The binder covered a mixed surface on a DUF22 domain-containing protein from Atribacterota, where strands bearing both charged and nonpolar side chains lay beside a short helix and aromatic residues in loops.

Target sequence: MIKNLTHHPVTIFKNNSVYRSIEPEGIVPRCQEERIQIGEIDEIPIMTTRFGPVYNLPDKEEGVFLIVSPIVANALPERDDLLVPDLLVRDSQGHIIGAEALARVTWWGCETF

Starting binder sequence: LSAFEIAKLIFEEDLRMVNEDDYDEDVALNLYEQMKEVGKKVTDPKDKKKYLKMLKFFRFVLGI

Co-folded model of the target and the binder:
């Protein structure tokens, strides 16, 4: 069972045609954000964003996979039920309209940002 | 700021756009090109390794 935890439909393509459209569940996990000042120039603050823990992520359920944003998948390499869209499909104008696959984001598993 | 720190700031803006669902492909591609230019100046081996991981993630998000 695949659940879409993003705000947009995930359209899966197969053989150059729509195979499946996976509608949003209405729950969108995100990383917490903190704005921090790292310096200033001419009394103007220089800010950055520090990413914290993921929130709104359901617990793992047997036989259930969750489509999440890449930043969420990367933040939780121990969650083997998380997938992201991959092999992105573009229209003639270059806009992303779907994906041909779902991927694990495991190549970040040893270290974070 | 060092070249690596500038590259990291650019990368963090990409992450914010993804995390907030505020993603603009043209803006992201422009930031990616800027990150590559700054990355040419990263020389410390540890920083270079981190930079390459960030660049790989950015490419994955863009689908390139």
């Amino acid at each position: 069972m695949i659940k879409n935890l993003t705000h947009h439909p995930v359209t899966i393509f197969k053989n150059n045609s729509v195979y499946r459209s996976i509608e949003p569940e209405g729950i969108v996990p995100r990383c917490q954000e903190e704005r921090i000042q790292i310096g200033e120039i001419d009394e103007i603050p220089i800010m950055t964003t520090r990413f914290g823990p993921v929130y709104n992520l359901p617990d793992k359920e047997e036989g259930v996979f969750l489509i999440v944003s890449p930043i969420v998948a990367n933040a939780l390499p121990e969650r083997d039920d998380l997938l992201v869209p991959d092999l992105l499909v573009r229209d003639s104008q270059g806009h992303i309209i779907g994906a041909e696959a779902l991927a694990r984001v495991t190549w970040w598993g040893c270290e974070t940002f | 700021l060092s070249a690596f720190e500038i590259a990291k700031l650019i990368f963090e803006e990409d992450l914010r756009m993804v995390n907030e669902d505020d993603y603009d492909e043209d803006v992201a591609l422009n930031l990616y090109e800027q990150m590559k230019e700054v990355g040419k100046k990263v020389t410390d081996p540890k920083d270079k390794k981190k930079y390459l991981k960030m660049l790989k993630f950015f490419r994955f998000v863009l689908g390139i």

The starting binder was a 64-residue minibinder with three helices, and each mutant was compared with the template, the best design up to that point. All structures and binding changes came from computation, and none was checked by experiment.

Phe11Ile/Leu29Met was predicted to strengthen binding. In the binder's first helix, Ile11 packed against target Phe113 as the phenylalanine had, while position 29, in the second helix, made no lasting target contact before or after. Binder Val18 lost its packing on target Ile71. The contacts did not explain the gain, and both edits entered the template.

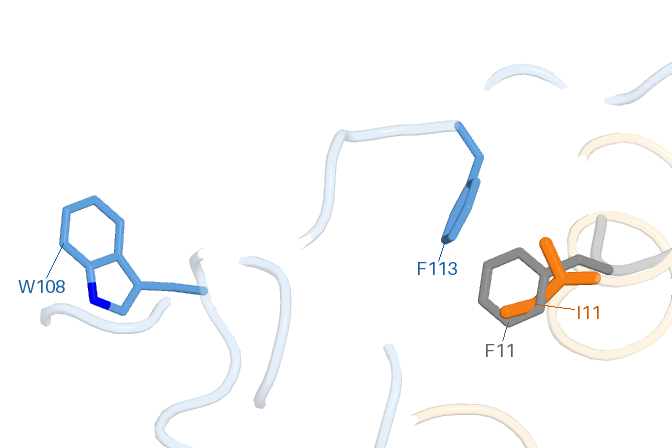
Phe11Ile near target Trp108 and Phe113, with the old side chain gray, the new one orange and target residues blue. Here and below, any dashes link polar atoms that lie close in one sampled model; the text follows the consensus of the predictions, so the two can differ.

Glu20Leu was predicted to weaken binding greatly. Glu20, at the end of the first helix, had rested against target Glu33 despite their like charges, and the mutant could not be placed reliably on the target. Removing that repulsion was evidently not enough, perhaps because leucine offered the carboxylate no polar partner.

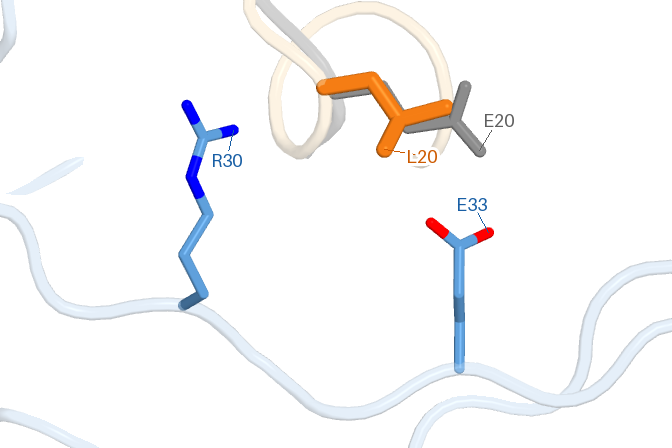
Glu20Leu beside target Arg30 and Glu33.

Asn19Arg was also predicted to be strongly deleterious. In the first helix, Asn19 had hydrogen-bonded to target Glu33 and the Cys31 backbone, and through its own backbone to Arg30, while packing on Cys31, Phe51 and Ile71. No dependable binding pose remained. Arginine was probably too long for a site fitted around a small amide.

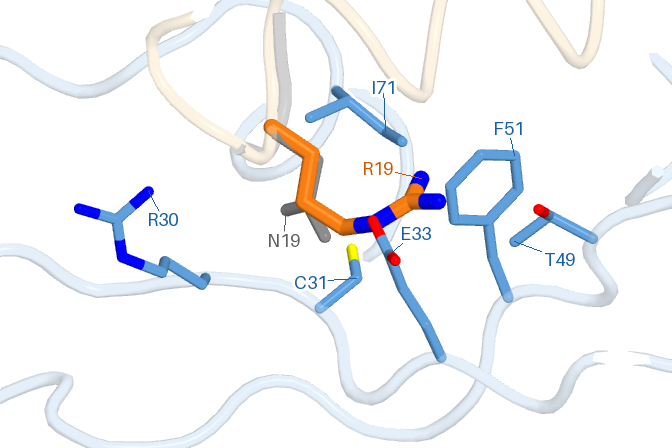
Asn19Arg, overlaid on the template's pose, among target Arg30, Cys31, Glu33, Phe51 and Ile71.

For Arg16His, the prediction was much weaker binding. Arg16, in the first helix, had only grazed target Glu33, Arg35, Thr49 and Phe51, yet the mutant's placement became uncertain. Those light contacts hardly explained the loss, although arginine's reach and positive charge near Glu33 may have mattered.

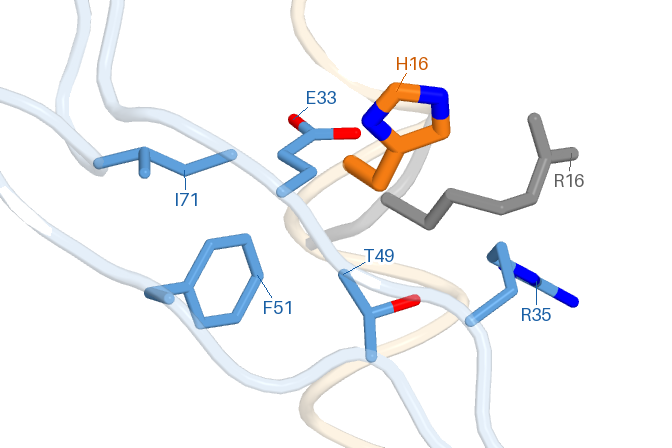
Arg16His near target Glu33, Arg35, Thr49 and Phe51.

Phe57Met was predicted to weaken binding. Phe57, in the third helix, had packed on target Pro70 and Asn74; methionine kept Asn74 and reached Trp107 but left Pro70. Binder Phe60 also exchanged target Val105 for Asp86. A flat aromatic ring probably suited the proline better than a flexible chain did.

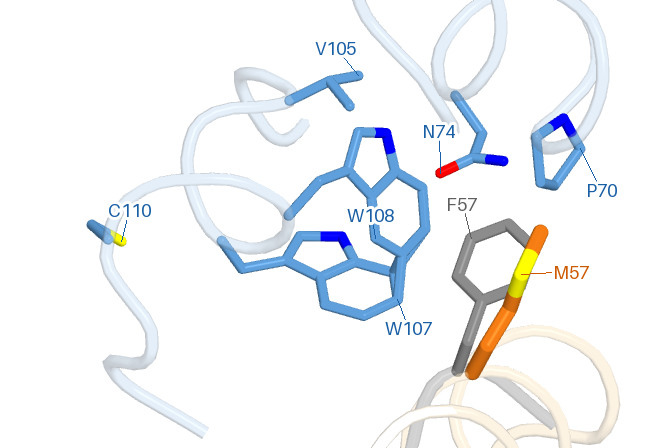
Phe57Met near target Pro70, Asn74 and Trp107.

Arg16Leu/Phe57Val was predicted to be highly deleterious. It removed both the charge near target Glu33 and the ring on target Pro70 and Asn74, and no convincing complex emerged. Each position had already fared poorly under a single edit, so either could have been responsible.

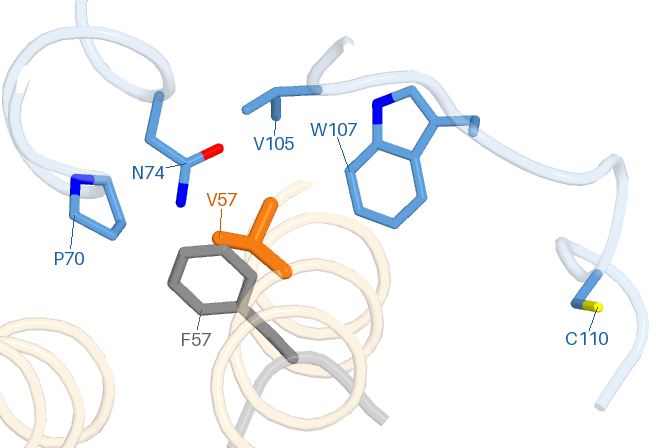
Phe57Val near target Pro70, Asn74 and Trp107.

A large loss of binding was predicted for Arg16Lys/Glu20Val/Lys53Gln, whose pose was unresolved. Lysine preserved the charge at position 16, valine put another nonpolar group at the position facing target Glu33, and glutamine replaced a third-helix lysine that had brushed target Gly109 and Cys110. Valine may have repeated the problem of leucine at position 20, so lysine's suitability at 16 remained open.

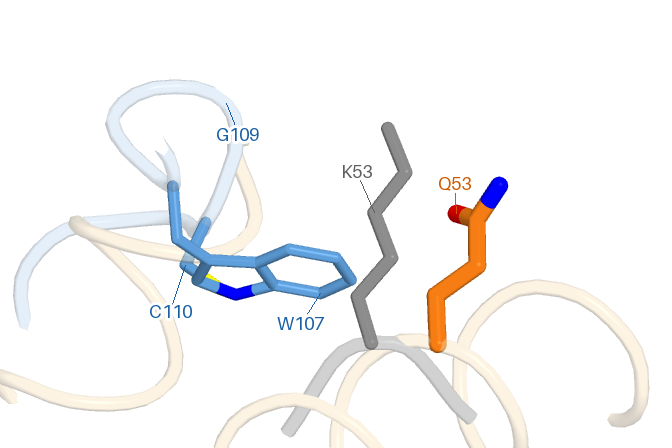
Lys53Gln, overlaid on the template's pose, near target Trp107, Gly109 and Cys110.

Asn19Leu/Lys56Tyr/Phe60Leu was predicted to weaken binding severely, with no trustworthy pose. Leucine could not supply the side-chain hydrogen bonds of Asn19. In the third helix, Lys56 had packed on target Trp107, and Phe60 on target Val84 and Val105. Losing the amide was a plausible cause, but no edit was isolated.

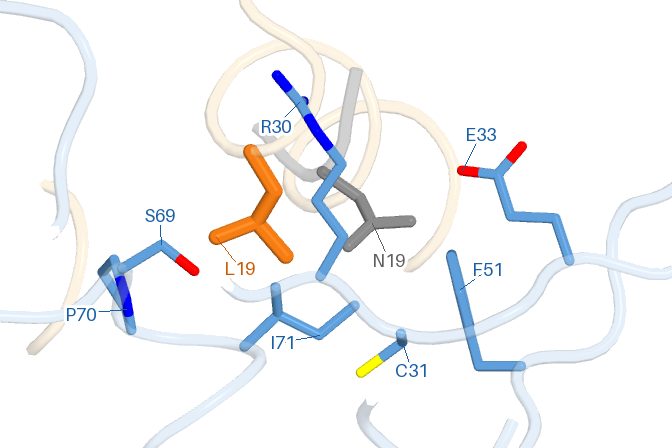
Asn19Leu, overlaid on the template's pose, among target Arg30, Cys31, Glu33 and Ile71.

Glu25Asn/Lys53Glu was predicted to be deleterious. Glu25, in the second helix, had formed a salt bridge with target Arg90, packed on His95 and Ile96, and hydrogen-bonded to the Ile96 backbone. The shorter, neutral asparagine made only a hydrogen bond to Arg90. Glu53 gained a backbone hydrogen bond to target Trp107 and packing on Trp108, which apparently did not compensate.

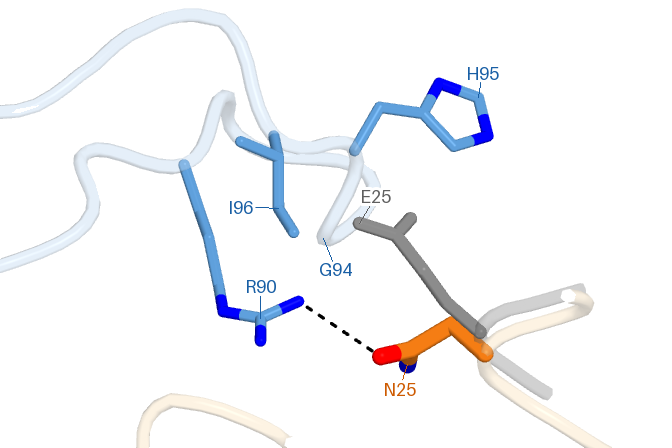
Glu25Asn beside target Arg90, His95 and Ile96.

With Asn19His, binding was predicted to weaken sharply, and the binder had no well-defined position. Histidine can form hydrogen bonds, but its ring probably could not reproduce the amide's fit between target Cys31 and Glu33. Together with the arginine and leucine mutants, this suggested that both size and polar geometry mattered here.

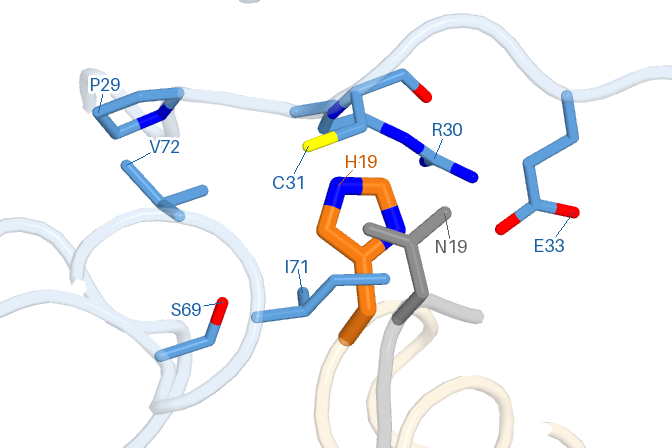
Asn19His among target Arg30, Cys31, Glu33 and Ile71.

Val18Ile was predicted to be beneficial. The first-helix valine had only skimmed target Ser69, Pro70 and Ile71, whereas isoleucine packed on Ile71, its extra carbon plausibly closing a nonpolar gap. Elsewhere, binder Phe57 lost target Asn74, and binder Phe60 traded target Val105 for Asp86. Ile18 was carried forward.

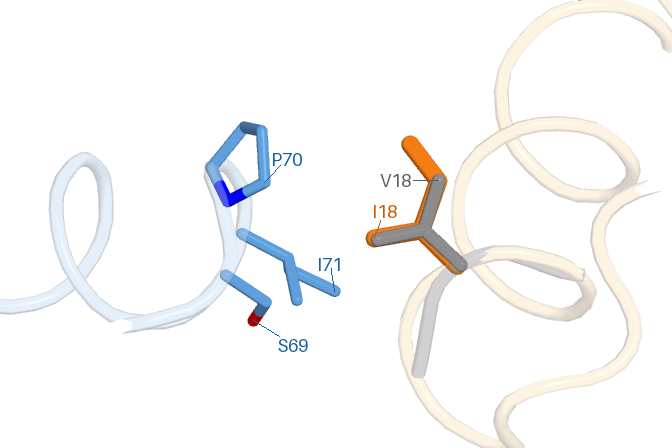
Val18Ile beside target Ser69, Pro70 and Ile71.

Glu5Leu/Glu20Gln/Asp21Ser was predicted to strengthen binding. Early in the first helix, Leu5 packed on target Ile38, where glutamate had made no stable contact. Gln20 replaced the like-charge pairing with target Glu33 with a hydrogen bond, which leucine and valine side chains could not offer. In the following loop, Ser21 kept the packing on target His7 and exchanged aspartate's salt bridge to Arg30 for hydrogen bonds to His7 and Arg30.

Binder Arg16 now formed a salt bridge with target Glu33, though it also lay near the positive Arg35, and binder Glu12 hydrogen-bonded to the target Thr49 backbone. Binder Leu9 and Ile18 lost their packing on target Ile38 and Ile71, respectively. All three edits joined the template, with their separate contributions unknown.

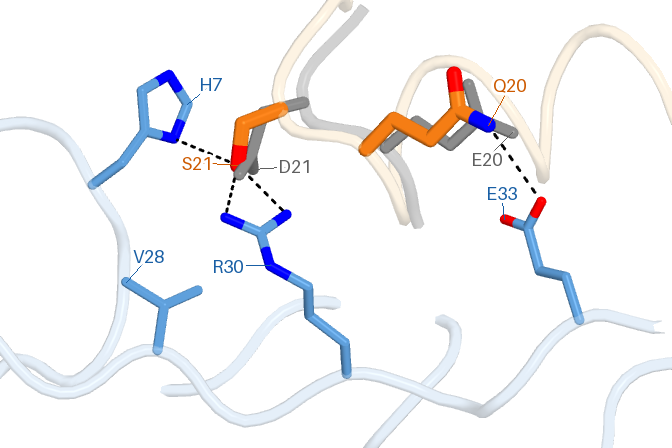
Asp21Ser and Glu20Gln near target His7, Val28, Arg30 and Glu33.

Glu25Asp was predicted to weaken binding. Aspartate retained the packing on target His95 and Ile96 and the bond to the Ile96 backbone, but lost the Arg90 salt bridge. Binder Glu12 and Arg16 also lost their new bonds to target Thr49 and Glu33, while binder Leu9 regained target Ile38. With the charge unchanged, glutamate's extra length seemed to be what mattered, consistent with the asparagine mutant.

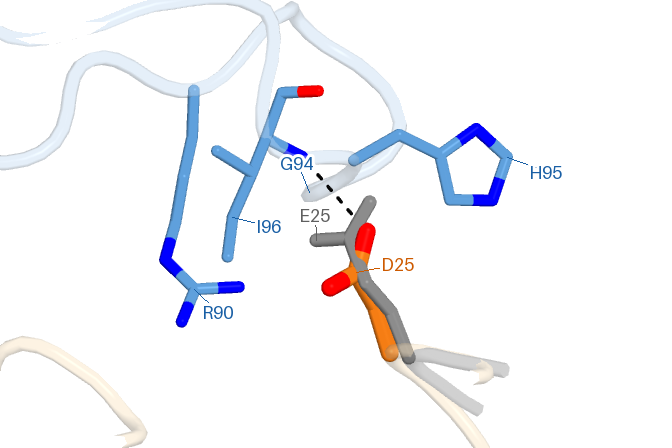
Glu25Asp beside target Arg90, His95 and Ile96.

Stronger binding was predicted for Glu13Gln. Neither side chain at this first-helix position made persistent contact with the target, and the only new contact was binder Arg16 packing on target Arg35. Removing a nearby negative charge may have let Arg16 settle differently, but the contacts gave no direct explanation. The edit was kept.

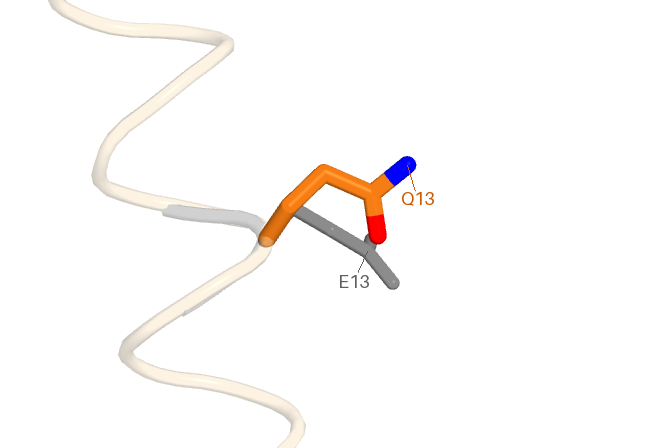
Glu13Gln, with no target residue close enough to be drawn.

Glu12Arg/Phe60Ile/Val61Ala was predicted to be very deleterious and yielded no credible pose. It reversed the charge of a first-helix residue bonded to target Thr48 and the Thr49 backbone. It also shrank the third-helix side chains covering target Val84 and Asp86 (Phe60) and Pro70 (Val61). The damage could not be assigned to any one edit.

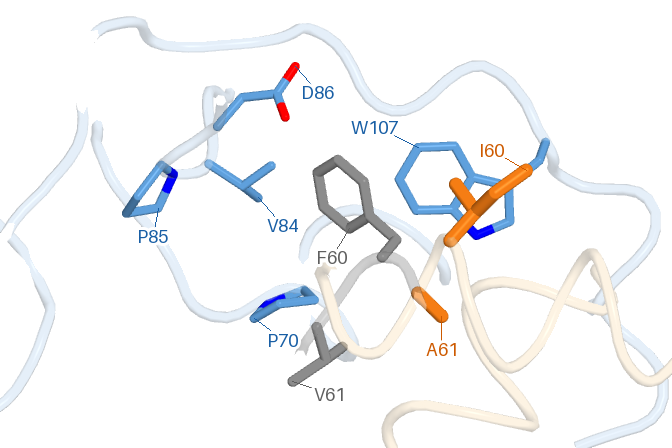
Phe60Ile and Val61Ala, overlaid on the template's pose, near target Pro70, Val84 and Asp86.

Leu15Tyr was predicted to weaken binding drastically, leaving the complex poorly defined. Leu15, midway along the first helix, had nestled against target Phe51, Ile71 and Phe113. Tyrosine's larger ring and hydroxyl probably did not fit this hydrophobic cluster.

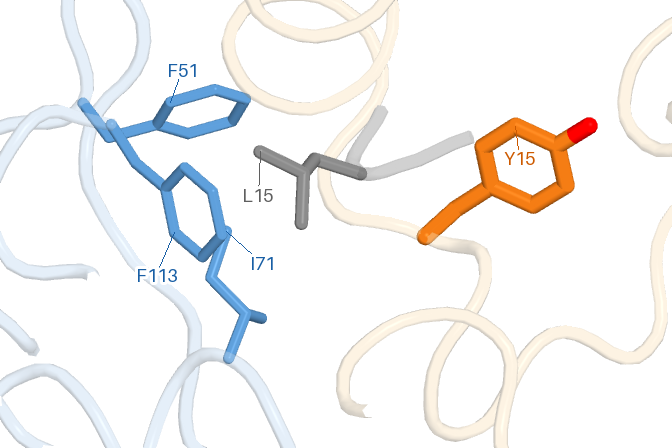
Leu15Tyr among target Phe51, Ile71 and Phe113.

The best design overall carried Glu5Leu/Phe11Ile/Glu13Gln/Val18Ile/Glu20Gln/Asp21Ser/Leu29Met. It was predicted to bind far more strongly than the starting binder, and its interface was modelled with confidence.

Final binder sequence: LSAFLIAKLIIEQDLRMINQSDYDEDVAMNLYEQMKEVGKKVTDPKDKKKYLKMLKFFRFVLGI

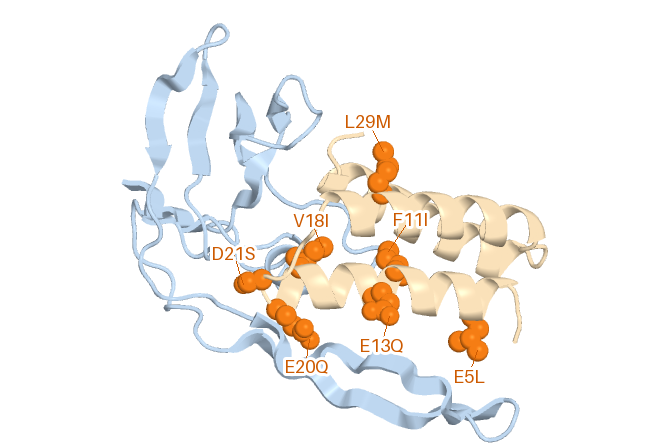
The whole final complex, with the target pale blue, the binder pale orange and side chains that differ from the start as orange spheres.

The predictions favored a closely fitted nonpolar center: binder Leu15 against target Phe51, Ile71 and Phe113, isoleucine at binder position 18, and an aromatic ring at 57 against target Pro70. Around target Cys31 and Glu33, they favored the binder's small Asn19 amide and long, positive Arg16, while target Arg90 called for a full-length glutamate at binder position 25. Binder Leu5, Gln20 and Ser21 were supported only as a group, as were Ile11 and Met29, and Gln13 was favored without touching the target. Binder Glu12, Phe60 and Val61 looked worth preserving, though none was tested alone. The predictions argued against enlarging binder positions 15 or 19, shortening 16 or 25, removing the ring at 57, or placing a nonpolar side chain at 20 opposite target Glu33.